User: Which surface of its target does this nanobody cover? The target is a DUF4251 domain-containing protein from Taibaiella.

Target: MSKKIILVLLSIVLCNTGFAQYTAKLDNRSSVVFPSKPQEMNQDGQIILYSMMDKENKITGMATVIDVTQYGVDSNAVAANYNNSMFVDIILQNVAGQFTGAELVSKKKVAIGKLMGYDVVFKNHNPTEAVPYENIYAHVMFAGSHIYALSILDVTGTDGLSFTDKFFSSLKVD

Nanobody: DVQLQESGGGLVQAGGSLRLSCAASGSIGLILDGGWWRQAPGKEREFVARIDALEGTTLADSVKGRFTISIDSAENTLALQMNRLKPEDTAVYYCFAKGREEYWGQGTQVTVSS

Here is the predicted structure of the unmutated complex.
């Protein structure tokens, strides 16, 4: 009796939790949570993790990290300039350049734990079948000499914004 | 193997405007330091404008108030807006971007007729 009840309860618990959340590493000291194991692409030496965020496969989550020491910008320069509007705007324009047709629409300073950065909205004014996203919601966080960029991309008529709070708050940097 | 490519050059009358654009043939990473230089026939190449993430924008004295440098996020290009053009602005204009390496474009001709 008792062993059968335990086995049934274990089966119910496994079925009721429904899906795996996947903690993906961005580098040796950082992670982000996707609803499933993300795919990986390499764009000229930059690793980008991405996955569908919704069951209808219309909302994309993306995560990447950029080490800016390769451009002569050390951690002291980042720490001194994360409130400098010229520095911030140039960084955000470079992030926008990762997305075809994206234009910076708005930015908002945010702090999460020790991390400082910006939540931004980009808009693609010319969506196509090849590049169907309309809105890009980005979470761009500075930590040392690294810039962490998490993005939620939606298509016309979908609600990518509803995915941002959980996805963006999942970023951990040790 | 990565090259910068300028566009938007041409012939314009004095007082007119042109917009130059500069795009990379592949990914050069972040564009945190970029600019424009020009060279007139028989003259040395001279500085025009620079945008730098840490130090801001710098313009040559001869173009201040007339030229604006920017990053165009919609086109993912480095841009030079040139207003109130003068015959002495006639030159080949070269874009430049610096990351781990220095990249230069092939140049675009700008000709300002009087």
């Amino acid at each position: 009796m008792s062993k059968k009840i335990i086995l049934v309860l274990l089966s119910i618990v496994l079925c009721n939790t429904g899906f795996a959340q996947y903690t993906a590493k961005l580098d040796n000291r950082s992670s982000v949570v996707f609803p499933s194991k993300p795919q990986e692409m390499n764009q000229d030496g930059q690793i980008i993790l991405y996955s569908m965020m919704d069951k209808e496969n219309k909302i994309t989550g993306m995560a990447t990290v950029i080490d800016v020491t390769q451009y002569g910008v050390d951690s002291n320069a980042v720490a001194a300039n994360y409130n400098n509007s010229m520095f911030v705007d140039i960084i955000l324009q470079n992030v926008a350049g990762q997305f075809t047709g994206a234009e910076l629409v708005s930015k908002k300073k945010v702090a999460i734990g020790k991390l400082m950065g910006y939540d931004v909205v980009f808009k693609n004014h010319n969506p196509t079948e090849a590049v169907p996203y309309e809105n890009i919601y980005a979470h761009v966080m500075f930590a040392g000499s690294h810039i962490y960029a998490l993005s939620i991309l939606d298509v016309t008529g979908t609600d990518g914004l509803s995915f941002t709070d959980k996805f963006f708050s999942s970023l951990k940097v040790d | 193997d990565v090259q910068l490519q300028e566009s938007g050059g041409g012939l314009v009358q004095a007082g007119g405007s042109l917009r130059l654009s500069c795009a990379a043939s592949g990914s050069i990473g972040l564009i945190l330091d970029g600019g424009w230089w020009r060279q007139a026939p028989g003259k040395e190449r001279e500085f025009v404008a620079r945008i730098d993430a840490l130090e801001g924008t710098t313009l040559a004295d001869s173009v201040k108030g007339r030229f604006t440098i920017s990053i165009d996020s919609a086109e993912n290009t480095l841009a030079l807006q040139m207003n109130r053009l003068k015959p002495e602005d006639t030159a080949v204009y070269y874009c430049f971007a610096k990351g781990r390496e220095e990249y230069w474009g092939q140049g675009t001709q700008v000709t300002v007729s009087s």

Expert: It covers a largely helical patch, numbered here sequentially along each chain, without antibody numbering. CDR1 lies against target D44, I66, Y71 and N94, CDR2 against A77, N81, F87 and I90, and the framework against I90 and Q93. All structures and effects of changes are inferred from computational predictions, with nothing measured.

User: With that nanobody as the template, what does L30I do?

Expert: It is predicted to be neutral, so the template stands. Isoleucine keeps this CDR1 position's packing against target I66, Y71 and N94, though the backbone hydrogen bond to Y71 goes.

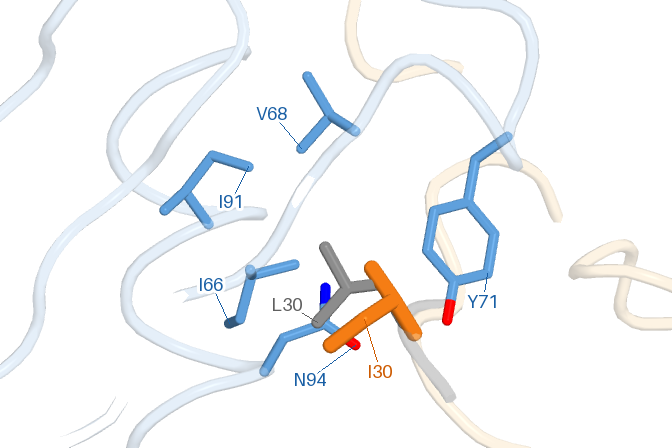
L30I near target I66, Y71 and N94, with the old side chain gray, the new one orange and target residues blue. The close-ups each come from a single predicted structure, whose polar contacts are dashed; some don't hold up in repeat predictions, and the text doesn't count them.

User: And L30F/G99Y?

Expert: This mutant is predicted to improve binding and becomes the template. F30 adds target I91 to leucine's packing partners, while Y99 in CDR3 rests on target Y71, which glycine only grazed. Binder G29 gains backbone hydrogen bonds to target Y71 and N94, while binder S27 loses its bond to D44. Either ring could help by burying more nonpolar surface.

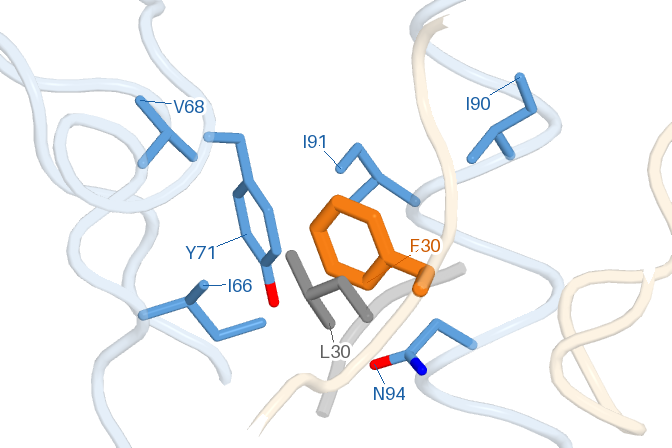
L30F with target I66, Y71, I91 and N94.

User: What about F30I/D52N?

Expert: The pair is predicted to be deleterious. I30 loses target I66 and I91, and binder G29 loses both bonds. In CDR2, residue 52 only brushes target M86 either way, so the smaller side chain at 30 is the likelier cause.

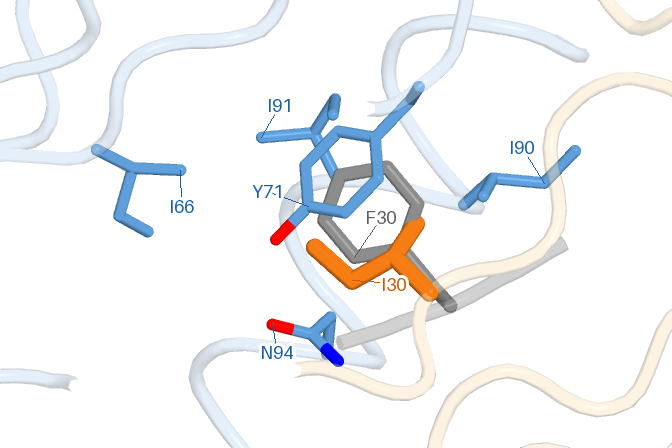
F30I with target I66, Y71 and I91.

User: A53V/Y99W?

Expert: Together they are predicted to impair binding. V53 in CDR2 adds target M86 and I90 to alanine's contact with F87, and W99 still meets Y71. However, binder G29 and L32 lose contacts with target Y71, so the added bulk may disturb the fit.

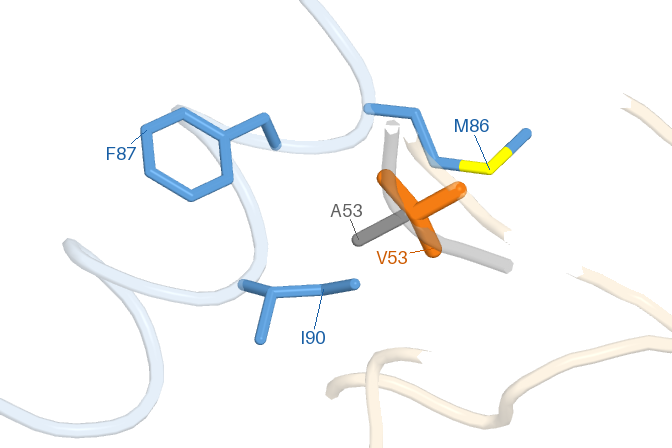
A53V with target M86, F87 and I90.

User: How does F30I/L54Q fare?

Expert: It is predicted to be strongly deleterious, with no reliable placement on the target. In the template, CDR2's L54 lies against target V73, N81 and F87. Polar glutamine may suit that mostly greasy spot poorly, but the F30 ring is gone too.

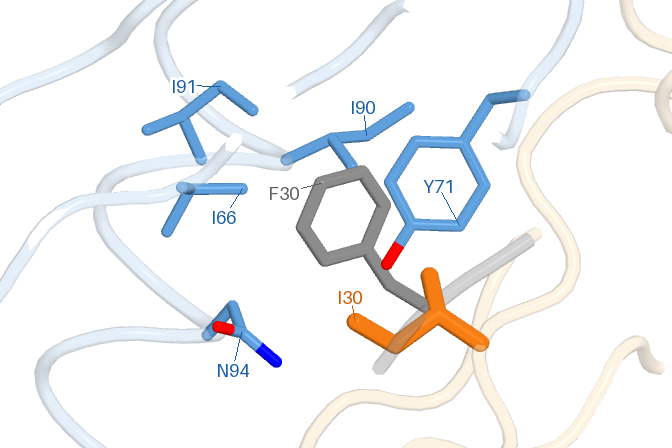
F30I laid onto the template's pose, near target I66, Y71 and I91.

User: F30D/L54I?

Expert: This is predicted to impair binding severely, and the pose is unresolved. Burying aspartate's charge beside target I66 and I91 would probably be costly, though L54I may contribute.

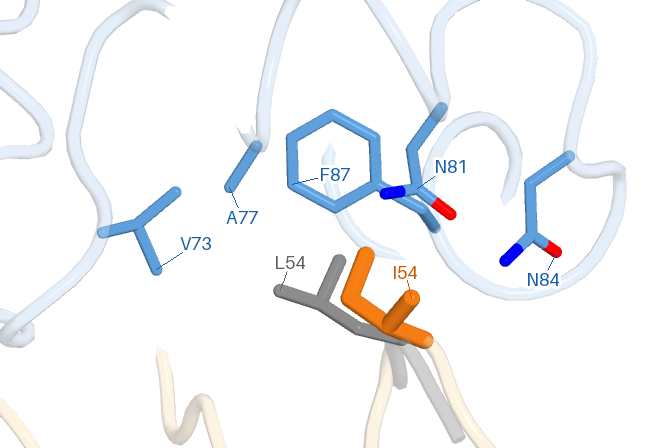
L54I laid onto the template's pose, near target V73, N81 and F87.

User: What happens with D52N/Y99S?

Expert: It is predicted to be beneficial and is the new template. S99 still touches target Y71, so that contact needs no ring. Residue 52 loses its charge and grazes target I90 instead of M86. The pose shifts: binder S27 regains target D44 and F30 reaches V95, while G29's bonds go. Neither change can be credited alone.

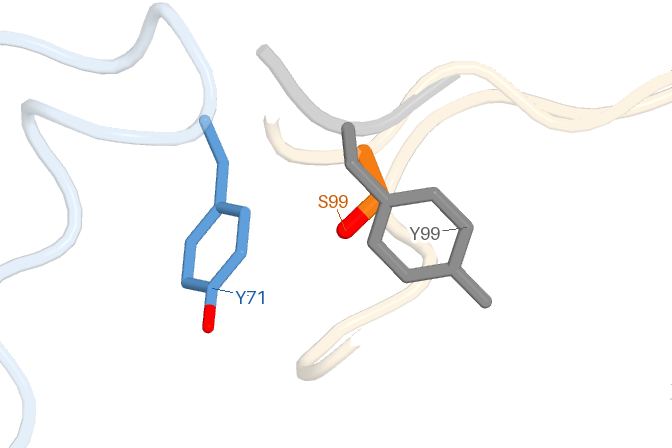
Y99S beside target Y71, with the old binder laid onto the new pose.

User: I28P/I31V?

Expert: These CDR1 changes are predicted to impair binding greatly, leaving no dependable pose. Binder I28 only skims target D44 and Y71, while I31's backbone hydrogen-bonds to N94. Proline restricts the backbone and valine branches close to it, so either might distort the loop.

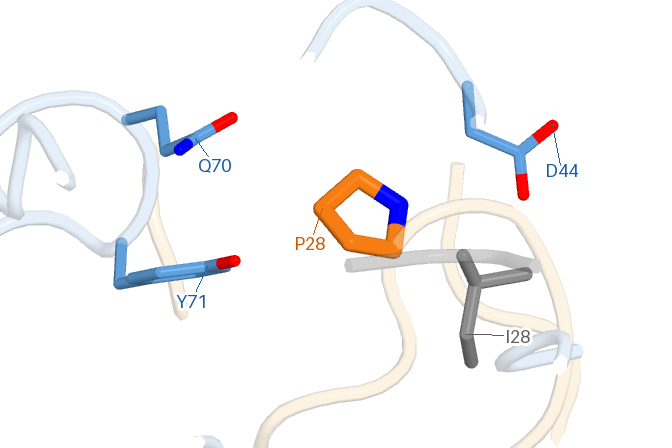
I28P with target D44, Q70 and Y71.

User: And I31S/A53V?

Expert: The mutant is predicted to be highly deleterious and cannot be placed with confidence. Serine might weaken support for residue 31's backbone bond to target N94, or valine might crowd F87 and I90, where alanine fits.

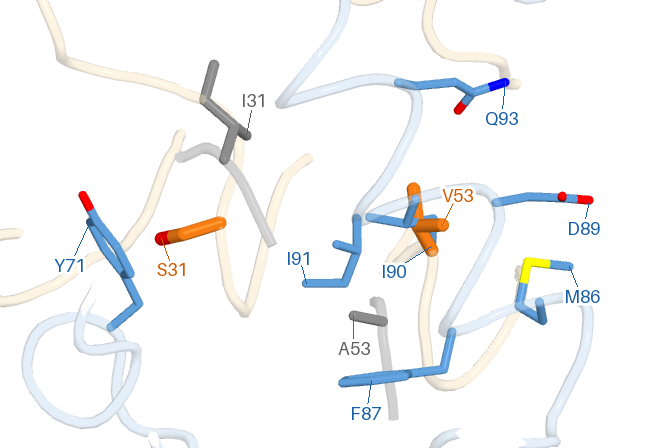
I31S/A53V laid onto the template's pose, near target F87, I90 and I91.

User: What does G34M do?

Expert: It is predicted to improve binding, so the template takes it on. Neither glycine nor methionine makes a stable target contact from this CDR1 position. Framework N76 gains a hydrogen bond to target Q93, while some packing on I90, I91 and V95 is lost. The contacts don't explain the gain; methionine may steady the loop from within.

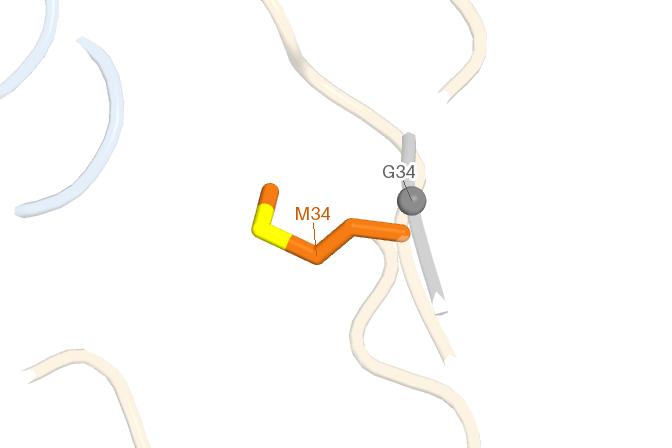
G34M, with no target residue close enough to draw.

User: F30Y/L32R?

Expert: That combination is predicted to be strongly deleterious, and no trustworthy pose emerges. In the template, both CDR1 residues lie against target Y71. Adding a hydroxyl and a positive charge there may disrupt nonpolar packing.

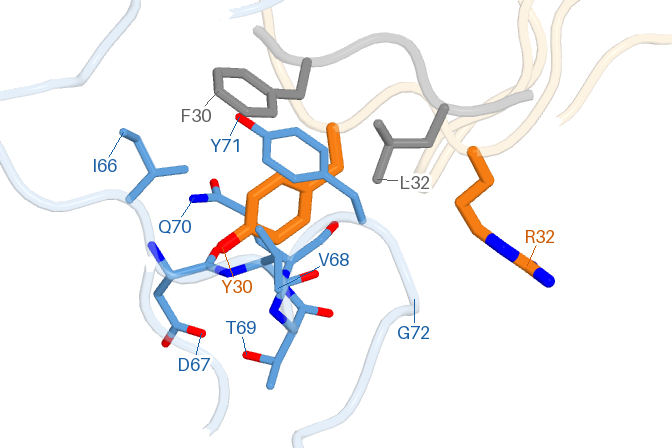
F30Y/L32R laid onto the template's pose, near target I66, Q70 and Y71.

User: How about F30Y/A53I?

Expert: It is predicted to impair binding sharply. The nanobody docks differently: Y30 leaves target I66 and Y71 for Q46, I48, M62, Q98 and F99, and I53 leaves I90 for M41 and Y50. The original site may lack room for the hydroxyl, the isoleucine or both.

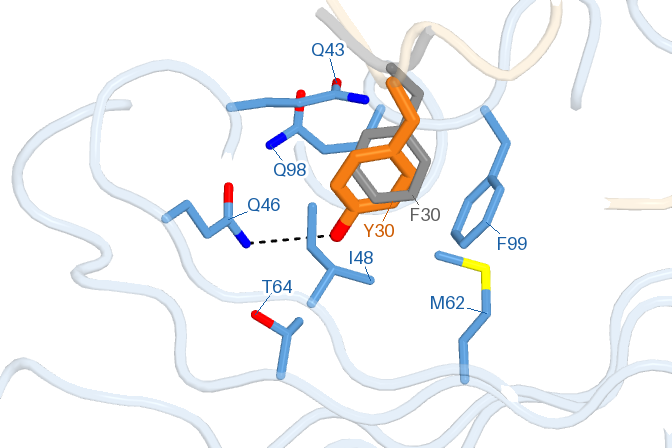
F30Y near target Q46, I48 and F99, with the old binder laid onto the new pose.

User: F30L/I31V?

Expert: The pair is predicted to be very deleterious. L30 no longer reaches target I66, and both positions lose their backbone bonds, to Y71 and N94 respectively. Binder L32 and R100 also lose contacts with target Y71, suggesting a general loosening there.

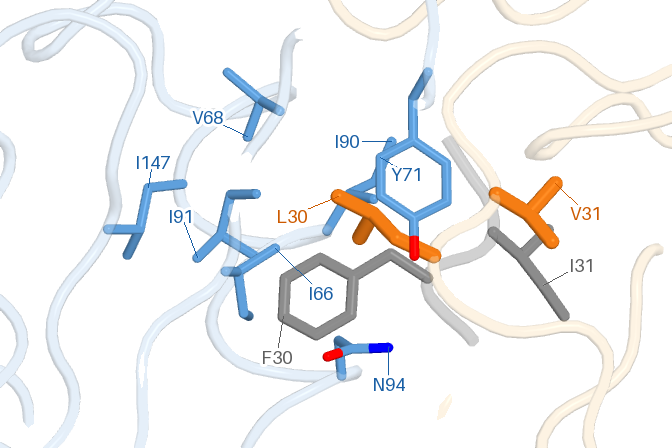
F30L/I31V with target I66, Y71, I91 and N94.

User: And I31L alone?

Expert: This change is predicted to impair binding. The backbone bond to target N94 survives and binder L32 gains target I91, so the contacts offer no explanation. Isoleucine's shape may support the loop better.

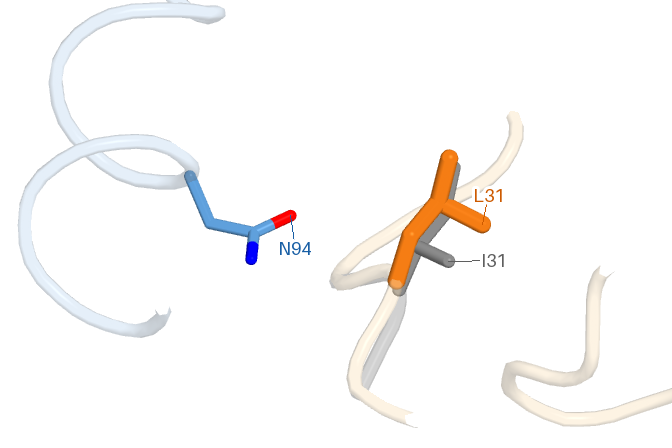
I31L beside target N94.

User: L54I/R100G?

Expert: The mutant is predicted to be deleterious. I54 keeps leucine's contacts with target V73, A77 and F87. In CDR3, R100 packs against target Q70 and Y71 and hydrogen-bonds to Y71, whereas glycine hardly reaches either, making that the likelier cause.

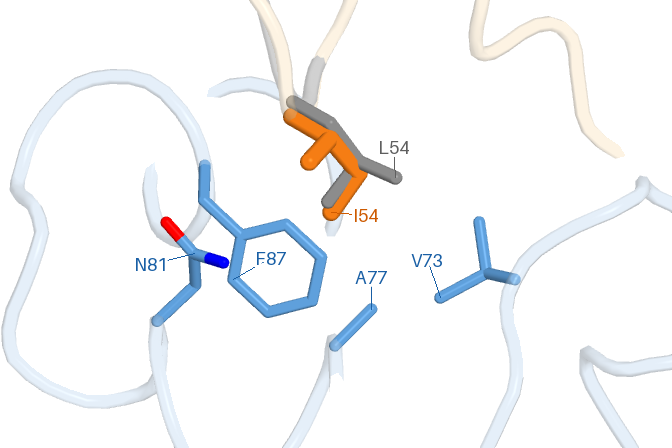
L54I with target V73, A77 and F87.

User: What of F30Q/I31Q?

Expert: It is predicted to impair binding heavily, with no credible pose. Two flexible polar side chains probably cannot replace the ring's packing on target I66, Y71 and I91 or hold the loop against N94.

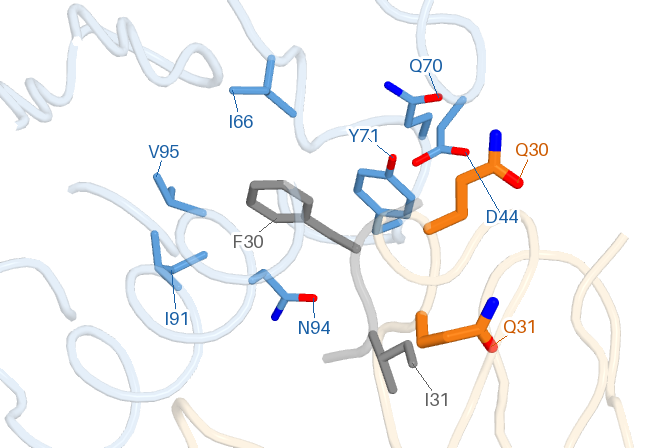
F30Q/I31Q laid onto the template's pose, near target Y71, I91 and N94.

User: F30L/N52D?

Expert: These reversions are predicted to be strongly deleterious. L30 keeps the backbone bond to target Y71 but loses I66, and binder L32 slips off Y71. Residue 52 regains a charge while remaining peripheral, near target M86. The two effects cannot be separated.

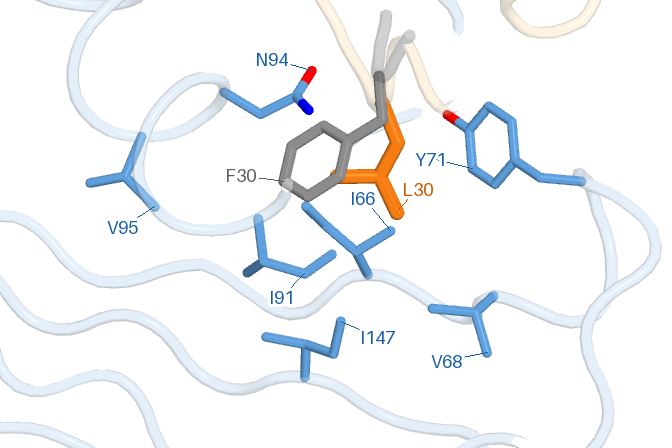
F30L with target I66, Y71 and I91.

User: Which design comes out best, and what does this target want?

Expert: The best carries L30F/G34M/D52N/G99S. It is predicted to bind far better than the start, with a confidently modelled interface.

Final design: DVQLQESGGGLVQAGGSLRLSCAASGSIGFILDMGWWRQAPGKEREFVARINALEGTTLADSVKGRFTISIDSAENTLALQMNRLKPEDTAVYYCFAKSREEYWGQGTQVTVSS

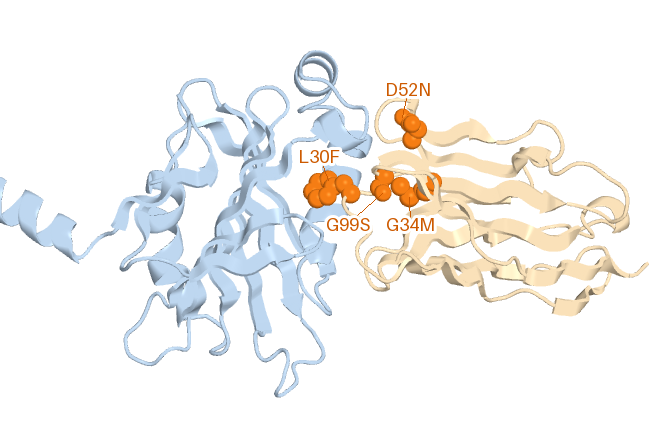
The final complex, with the target pale blue, the binder pale orange and side chains differing from the start as orange spheres.

The predictions favor phenylalanine at binder position 30, against target I66, Y71, I91 and N94, beside isoleucine at 31, whose backbone bonds to N94. Target Y71 is also held by nonpolar L32 and the long, hydrogen-bonding R100. In CDR2, they favor a small residue at 53 against target I90 and leucine at 54 against V73, A77 and F87. Binder S27 and N76 add hydrogen bonds to target D44 and Q93. Methionine is favored at 34, apparently indirectly, and N52 and S99 as a pair.

The predictions argue against replacing I31, putting smaller or polar residues at 30, enlarging 53, or introducing proline at 28, arginine at 32 or glycine at 100. Most of those warnings come from paired changes, so the blame on any one position is tentative.